Editing a two-helix binder against a hemerythrin domain protein

The surface that this binder covered was mostly helical and highly charged, with many glutamates, scattered arginines, lysines and histidines, and a few small nonpolar spots. It belongs to the target, a hemerythrin domain-containing protein from Actinomycetes. The binder was a 69-residue miniprotein with two helices joined by a loop.

Target sequence: MTDVIKLITDDHRAMEKLFDRVKKERDRRPELLREVAAMLTAHSRAEEERVYPIVAKEAEERGKVHHGVEEHQEAEELLHELEKLDPAGDEFDGRFREFVEAVKHHVEEEESEILPSLRDAVGKQRLEQLGQAFTDRREQELAGHKAGAKGRTRDELYQEAREMDISGRSGMKKDELAEAVEREKDL

Starting binder: DLDYDTLYFLYIIFRALIDEIREELARLYRRARRGGGSRRSRRRMRRAERRLRFYQRLFREVLRYRYDN

Modelled complex:
Amino acid sequence: MTDVIKLITDDHRAMEKLFDRVKKERDRRPELLREVAAMLTAHSRAEEERVYPIVAKEAEERGKVHHGVEEHQEAEELLHELEKLDPAGDEFDGRFREFVEAVKHHVEEEESEILPSLRDAVGKQRLEQLGQAFTDRREQELAGHKAGAKGRTRDELYQEAREMDISGRSGMKKDELAEAVEREKDL
Amino acid sequence: DLDYDTLYFLYIIFRALIDEIREELARLYRRARRGGGSRRSRRRMRRAERRLRFYQRLFREVLRYRYDN
């Protein structure tokens, strides 16, 4: 079983590779930015709900946890501003750099302060249990968008398609609506 | 008067609301850039931005109470 510290740091390296792709693959930025958003949100929620409470309580590092959650929110706010911009526009590169720097700063602090404090406070078996809890929550977050489309009634999907201005929606069956809505979310 | 369990409950609720609003807005901005925006869609975006800012402020207060004590 993999401990939570390795799982978290693996996610950090994966996000860094994804950031490099956003920088270099300009024609794929819309889809890559959606991948960034999904990975950042799932990673951050899993930390905040399954790992940070243990750090705050058992490693007695409430102040560092508070700061870490604020940094998650700041990164998410910068990501929100990026999502308003045209990926081909003049402002995108500068704003993306600001976002990457905010995430990098958080990652450096987490890996140098929060994660060592957790390791010092709990044993190997506990770290593996936290690893499972982190993974479960992260996968739950990643799966939530797909389940939303599949778990809704035709009427609910029709209303979402109407809000998205998907043409032809009145003639679509439930599964056609679900596919159209999910395709539009990816664009 | 707010105890730790109440603060955790508020934390979860506000975080979920923020995440939902942010995802809705991301979809709406993507559609607007591709020419899919409507008057109703633009009003929805403005309302959602105001709600997002409101819950983000409340969330920061919940963090202060939850972790600064």

A script chose the edits, always in the binder, and each mutant was built on and compared with the running best. All structures and binding effects here are model predictions, and experiments might show otherwise.

Mutant 1. With Arg44Tyr in place, the binder was predicted to bind more tightly. In the second helix, the arginine had formed a salt bridge with target Glu163, whereas the tyrosine only grazed target Lys185. Binder Arg33 also gained a hydrogen bond to the backbone of target Lys84. The local contacts did not explain the gain, but this became the running best.

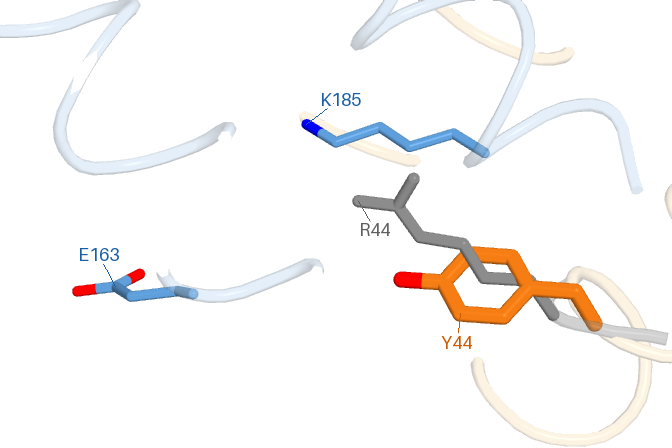
Arg44Tyr with target Glu163 and Lys185, showing the old side chain in gray, the new one in orange and target residues in blue. These views use one predicted model apiece and draw its polar contacts as dashes; the text counts only contacts that most of the models share.

Mutant 2. For the Tyr11Phe and Arg60Lys variant, predicted affinity rose. In the first helix, phenylalanine still rested against target Glu48 and Val69, without the tyrosine's hydrogen bond to Glu48. In the second, lysine stayed against target Gln73 but lacked the arginine's salt bridge to Glu77. Those polar bonds were apparently dispensable, though neither edit could be credited alone. Both were carried forward.

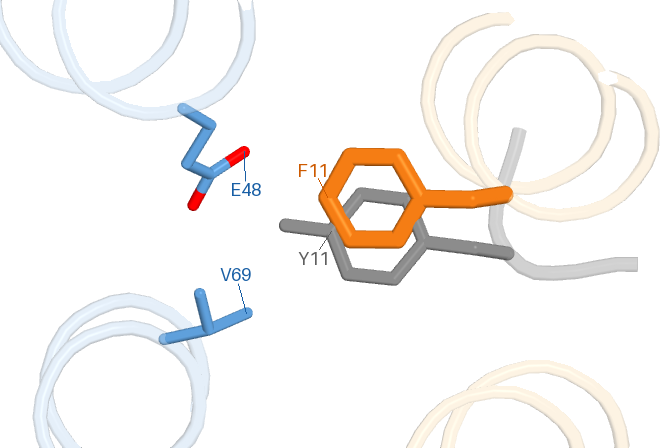
Tyr11Phe with target Glu48 and Val69.

Mutant 3. Together, Arg15Tyr and Gly37Tyr greatly decreased predicted affinity, and no reliable bound arrangement emerged. Binder Arg15, in the first helix, had lain against target Arg45 and formed salt bridges with Glu48 and Glu76, which a neutral ring cannot do. Binder Gly37 had made a backbone hydrogen bond to target Asp186 from the loop, where glycine's flexibility may matter. Either edit could have been responsible, and both were discarded.

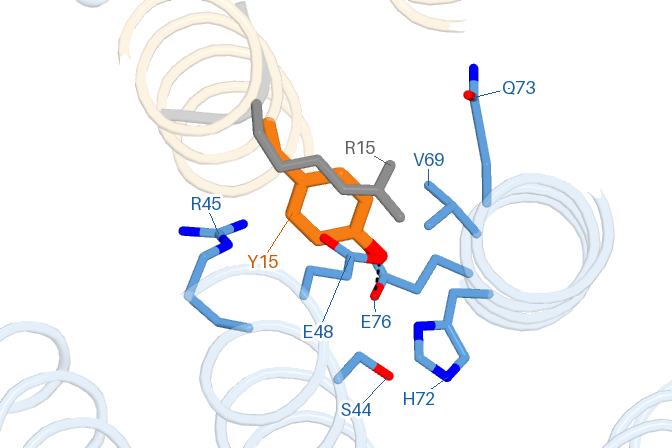
Arg15Tyr with target residues including Arg45, Glu48 and Glu76.

Mutant 4. Applied to this binder, Tyr44Gln and Asp68Gly were predicted to be roughly neutral. In the running best, binder Tyr44 had settled against target Glu160, Met164 and Lys185, hydrogen bonding to Glu160, while Asp68 in the tail bonded to target His66. Neither replacement held a lasting contact. The binder shifted, however, bringing its Phe9 against target Glu160 and Met164 and its Ile13 against Leu157, perhaps in compensation. The running best stood.

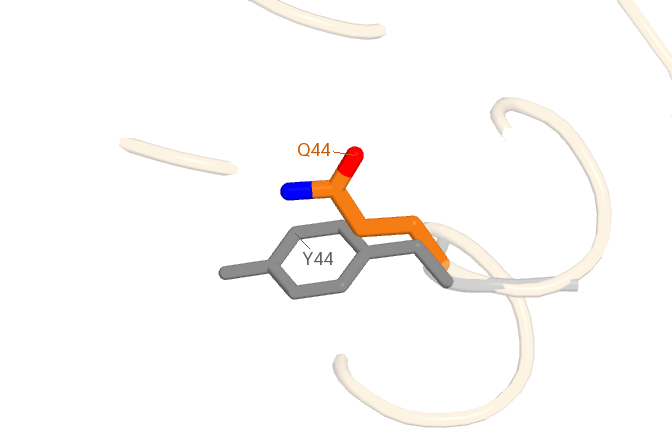
Tyr44Gln, with the old binder laid onto the new pose and no target residue near enough to draw.

Mutant 5. Arg15Thr and Leu28Ser made the binder far inferior to the running best in predicted binding. The threonine still touched target Arg45 but, short and uncharged, lost the salt bridges to Glu48 and Glu76. Further along the first helix, serine gave up the leucine's contact with target Lys185. The binder moved, and its Glu23 left target His145. Arg15 again looked important, without being isolated, and the pair was dropped.

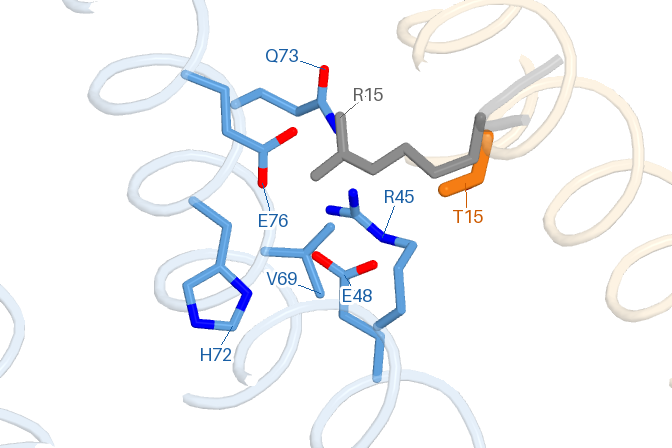
Arg15Thr with target residues including Arg45, Glu48 and Glu76.

Mutant 6. Arg40Lys and Phe59Trp, both in the second helix, had little influence on predicted binding. Lysine remained against target Glu184, although the arginine's salt bridge was gone. Tryptophan covered target Val69 and Gln73 as phenylalanine had, suggesting room for a larger ring but no clear reward for it. Neither edit was kept.

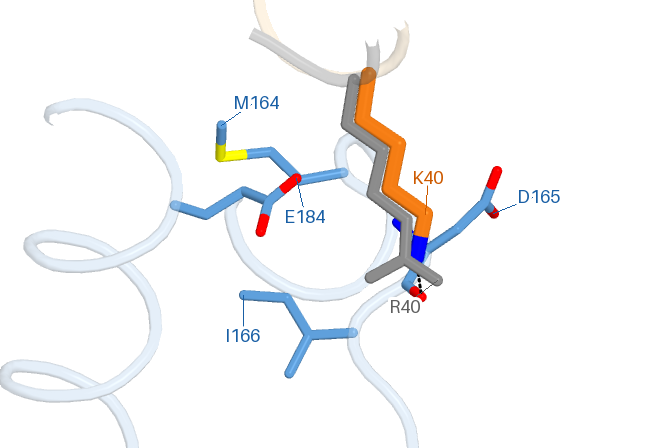
Arg40Lys with target Met164, Asp165, Ile166 and Glu184.

Mutant 7. With Tyr29Thr and Arg34Lys in place, the binder was predicted to bind much more loosely. Late in the first helix, the tyrosine had leaned on target Lys84, whereas the smaller threonine only brushed Glu83 and Lys84. Binder position 34 had no stable contact either way. Binder Tyr4 and Tyr8 found new contacts, but Phe11 left target Glu48 and Val69, so the disturbance seemed to travel along the helix. Both edits were set aside.

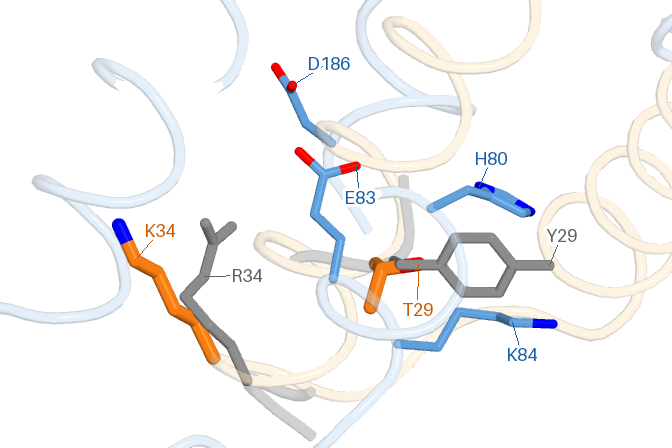
Tyr29Thr and Arg34Lys with target His80, Glu83, Lys84 and Asp186.

Mutant 8. For the Arg33Ala and Leu63Ile variant, predicted affinity fell sharply. Binder Arg33 had hydrogen bonded to the backbone of target Glu83, Lys84 and Leu85 and lain along Leu85, Asp86 and Pro87. Arginine suits such a helix end, where backbone carbonyls are exposed, and alanine retained none of this. In the second helix, isoleucine kept the leucine's contacts with target His66 and Val69. That made Arg33Ala the likelier cause, though it was not tested alone. The running best stayed.

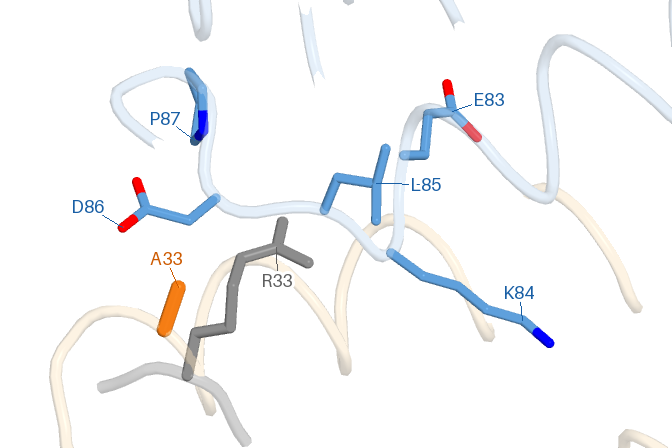
Arg33Ala with target Glu83, Lys84, Leu85, Asp86 and Pro87.

Mutant 9. Together, Tyr8Asp and Asp68Gly increased predicted affinity. Early in the first helix, the tyrosine had only skimmed target Glu49, and the aspartate made no lasting contact. In the tail, glycine exchanged the hydrogen bond to target His66 for a faint touch. These contacts offered no explanation, and since Asp68Gly had a different partner in mutant 4, the credit could not be divided. The pair entered the running best.

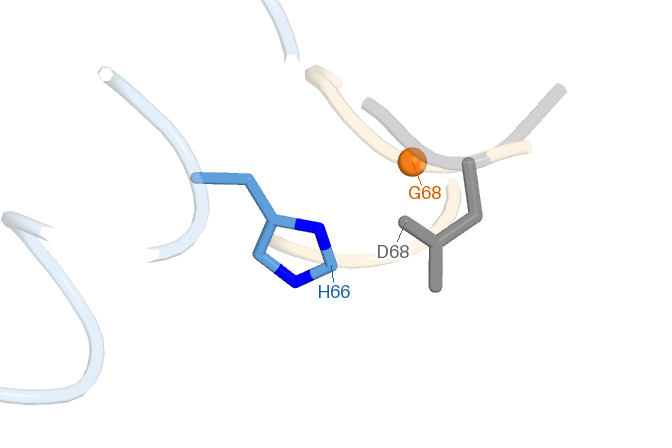
Asp68Gly with target His66.

Mutant 10. Applied to this binder, Ile21Tyr was predicted to be about neutral. Neither side chain at this first-helix position engaged the target consistently, which probably explains the tolerance. Binder Tyr44 lost its hold on target Glu160 at no evident cost. The edit was not retained.

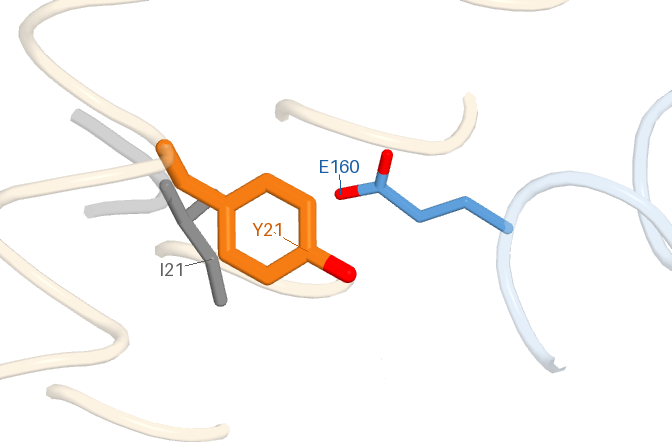
Ile21Tyr with target Glu160.

Mutant 11. Arg22Asn and Arg47Gln left the binder far inferior to the running best in predicted binding. From the first helix, Arg22 had stretched across target Glu76 and His80, while the shorter asparagine only hydrogen bonded to His80. From the second, Arg47 had bonded to the backbone of target Glu163, a contact that glutamine did not maintain. The binder shifted, and its Glu24 and Leu28 left target Lys185. Losing reach and positive charge beside acidic residues plausibly hurt, and the pair was discarded.

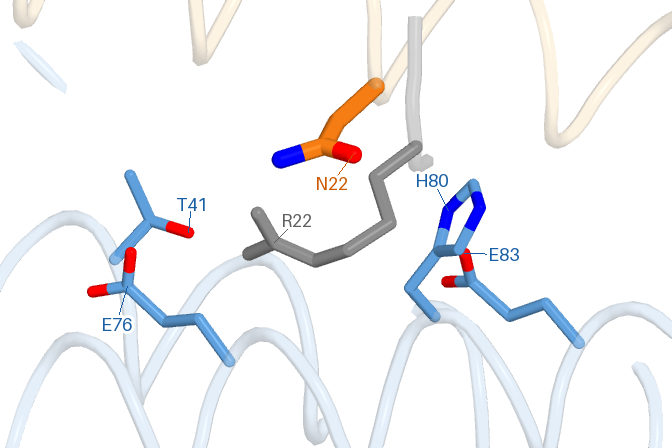
Arg22Asn with target Thr41, Glu76, His80 and Glu83.

Mutant 12. Arg47Trp and Glu49His, both in the second helix, strongly disfavored binding in the prediction. Tryptophan lost the arginine's contact with target Glu163. Histidine still touched target His80, but without the glutamate's hydrogen bond to it or salt bridge to Lys84, a pairing that calls for negative charge. Binder Arg27 gained a salt bridge to target Glu160, while Glu24 lost its bridge to Lys185. The edits could not be separated, and neither was kept.

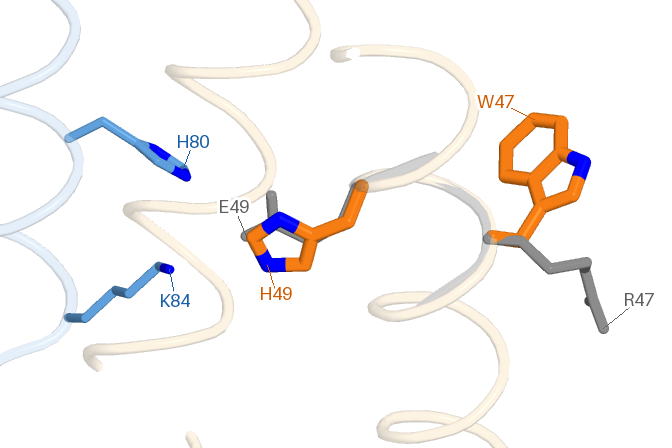
Glu49His and Arg47Trp with target His80 and Lys84, the old binder laid onto the new pose.

Mutant 13. With Arg31Asn and Arg51Asn in place, the binder was predicted to bind much as before. In the first helix, Arg31 had rested on target Asp186, and in the second, Arg51 had formed a salt bridge with target Glu163. Neither asparagine held a contact, and binder Tyr44 slipped off target Glu160. Some arginine contacts were thus apparently expendable, perhaps because water competes well for exposed charges. The running best was unchanged.

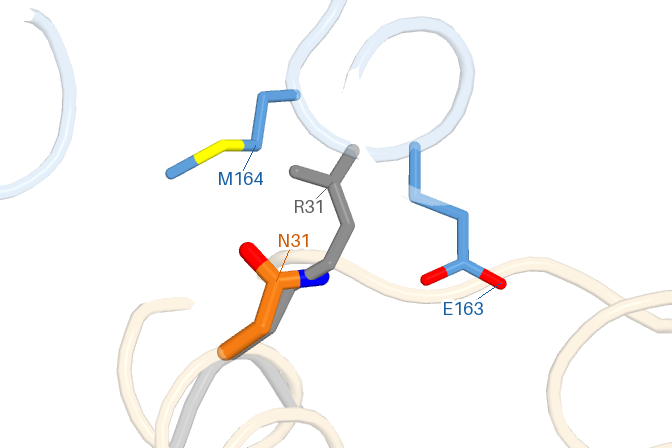
Arg31Asn with target Glu163 and Met164, the old binder laid onto the new pose.

Mutant 14. For the Arg27Tyr and Arg34Lys variant, predicted affinity stayed about level. Position 27 in the first helix traded a glancing contact with target Leu187 for one with Arg152, and binder position 34 remained unengaged. Binder Glu23 reached target Lys150, while Glu24 and Leu28 left Lys185. The tolerance of Arg34Lys here cast suspicion on Tyr29Thr in mutant 7, without settling the matter. Neither edit went forward.

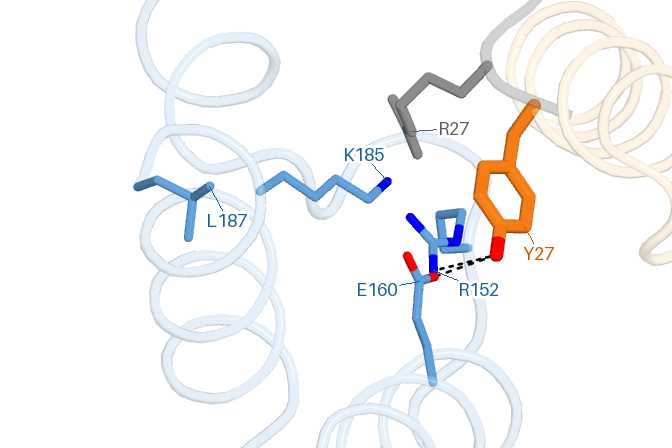
Arg27Tyr with target Arg152, Glu160, Lys185 and Leu187.

Mutant 15. Together, Arg15Ile and Arg27Lys greatly decreased predicted affinity, leaving no trustworthy bound structure. Binder Arg27 had hardly touched target Leu187, and lysine preserved its charge. Isoleucine, by contrast, could not replace the salt bridges from binder Arg15 to target Glu48 and Glu76. Like the tyrosine and threonine results, this suggested a need for a long, positive side chain, although each came with a second edit. The pair was dropped.

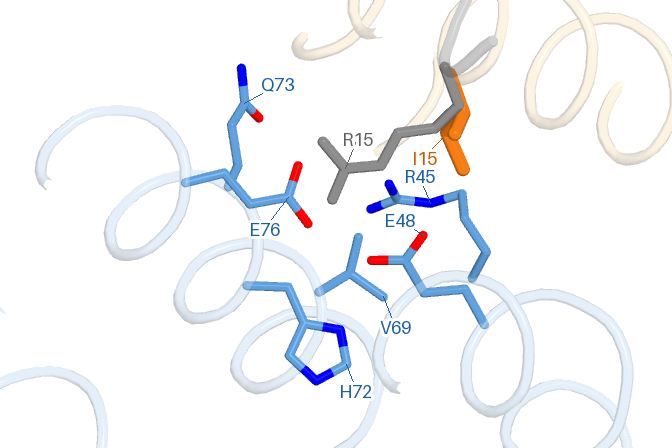
Arg15Ile with target residues including Arg45, Glu48 and Glu76.

Mutant 16. Applied to this binder, Leu52Lys and Arg64Glu were predicted to be beneficial. In the second helix, lysine kept the leucine's contact with target His80 and added a salt bridge to Glu77, as its long carbon chain and charged tip allow. Glutamate hydrogen bonded to target His66, which the arginine had only grazed. Binder Gln56 also gained a hydrogen bond to target Glu77, while Tyr44 lost its packing against Glu160. Either edit could have helped, and both were carried forward.

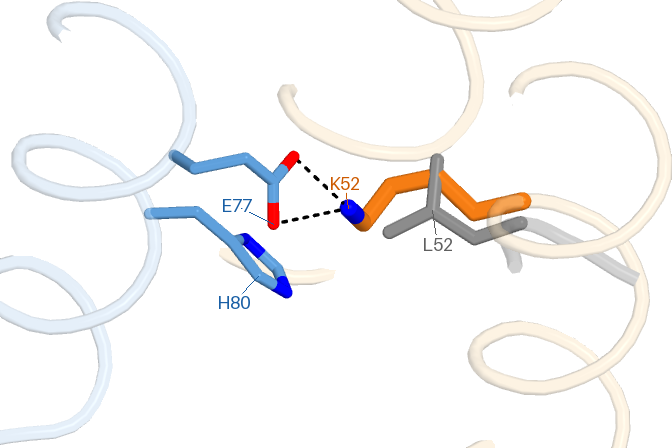
Leu52Lys with target Glu77 and His80.

Mutant 17. Phe59Tyr made the binder far inferior to the running best in predicted binding. The ring still lay against target Val69 and Gln73, but the first helix was disturbed. Binder Arg15 swapped its salt bridge with target Glu76 for one with Glu49, Phe11 left target Glu48, and Ile12 left target Glu49. Because tryptophan had been tolerated in mutant 6, the trouble was probably the hydroxyl at the ring's tip more than bulk. The phenylalanine stayed.

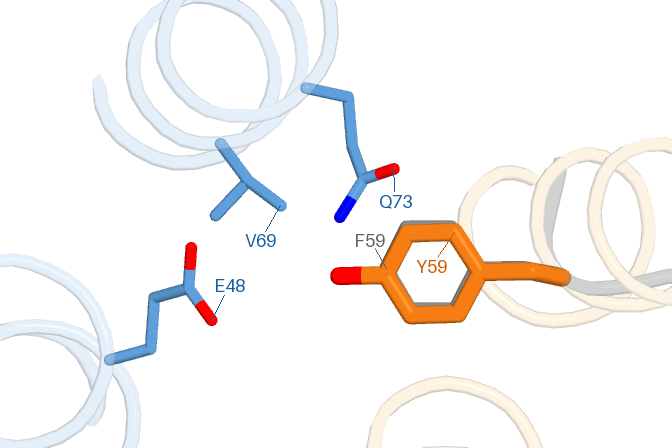
Phe59Tyr with target Glu48, Val69 and Gln73.

Mutant 18. Arg40His and Tyr67Met, at opposite ends of the second helix, strongly disfavored binding in the prediction. Arg40 had by now reached the backbone of target Met164 as well as bridging to Glu184, and the shorter histidine held neither. Tyr67 had covered target Ala56, Val65 and His66, whereas methionine lay against Arg62, Gly63 and His66. Binder Arg22 also lost a salt bridge to target Glu83. Either end could have caused the decline, and both edits were discarded.

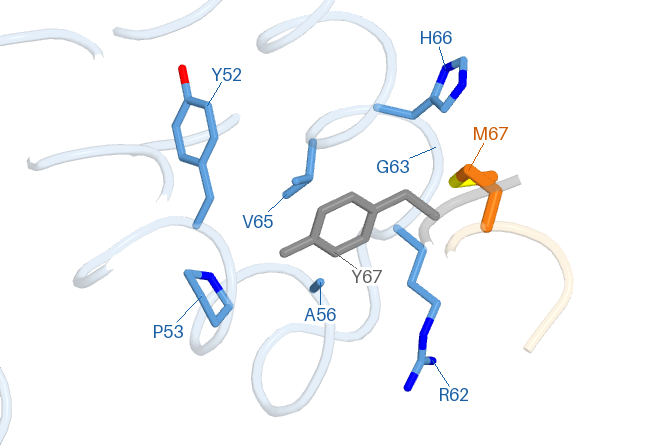
Tyr67Met with target residues including Ala56, Arg62, Gly63, Val65 and His66.

The overall best was mutant 16, carrying Tyr8Asp, Tyr11Phe, Arg44Tyr, Leu52Lys, Arg60Lys, Arg64Glu and Asp68Gly. It was predicted to bind far better than the starting design, with a confidently modelled interface.

Final binder: DLDYDTLDFLFIIFRALIDEIREELARLYRRARRGGGSRRSRRYMRRAERRKRFYQRLFKEVLEYRYGN

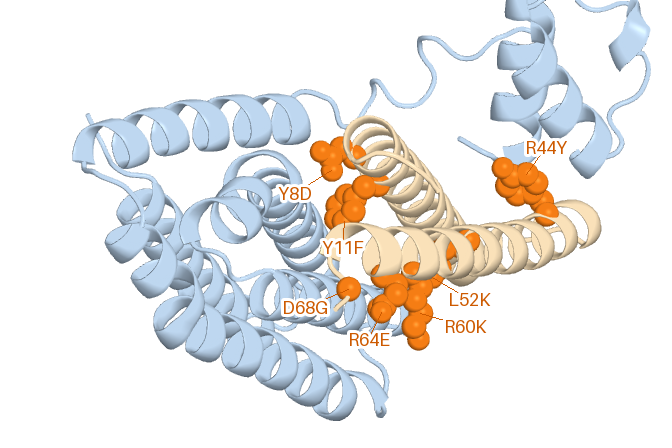
The whole final complex, with the target in pale blue, the binder in pale orange and side chains that differ from the start as orange spheres.

Although most of the evidence came from paired edits, the predictions favored long, positive side chains at particular binder sites: Arg15 between target Glu48 and Glu76, Arg33 at the helix end around target Glu83 to Leu85, and probably Arg22 near target His80 and Glu83. Binder Arg47, and arginine or lysine at position 40, appeared to suit the target's Glu163, Met164 and Glu184 region. Around target Glu77, His80 and Lys84, the favored binder had Lys52, Glu49 and Tyr29.

Near target Val69, the predictions favored phenylalanine at binder positions 11 and 59, with Leu63, Tyr67 and the hydrogen-bonding Glu64 around target His66. Binder positions 21, 27, 31, 34 and 51 looked tolerant of the changes tried. The predictions argued most directly against tyrosine at binder position 59, and more tentatively against short or neutral replacements for the anchoring arginines, losing the charge at 49, or giving up the rings at 29 and 67.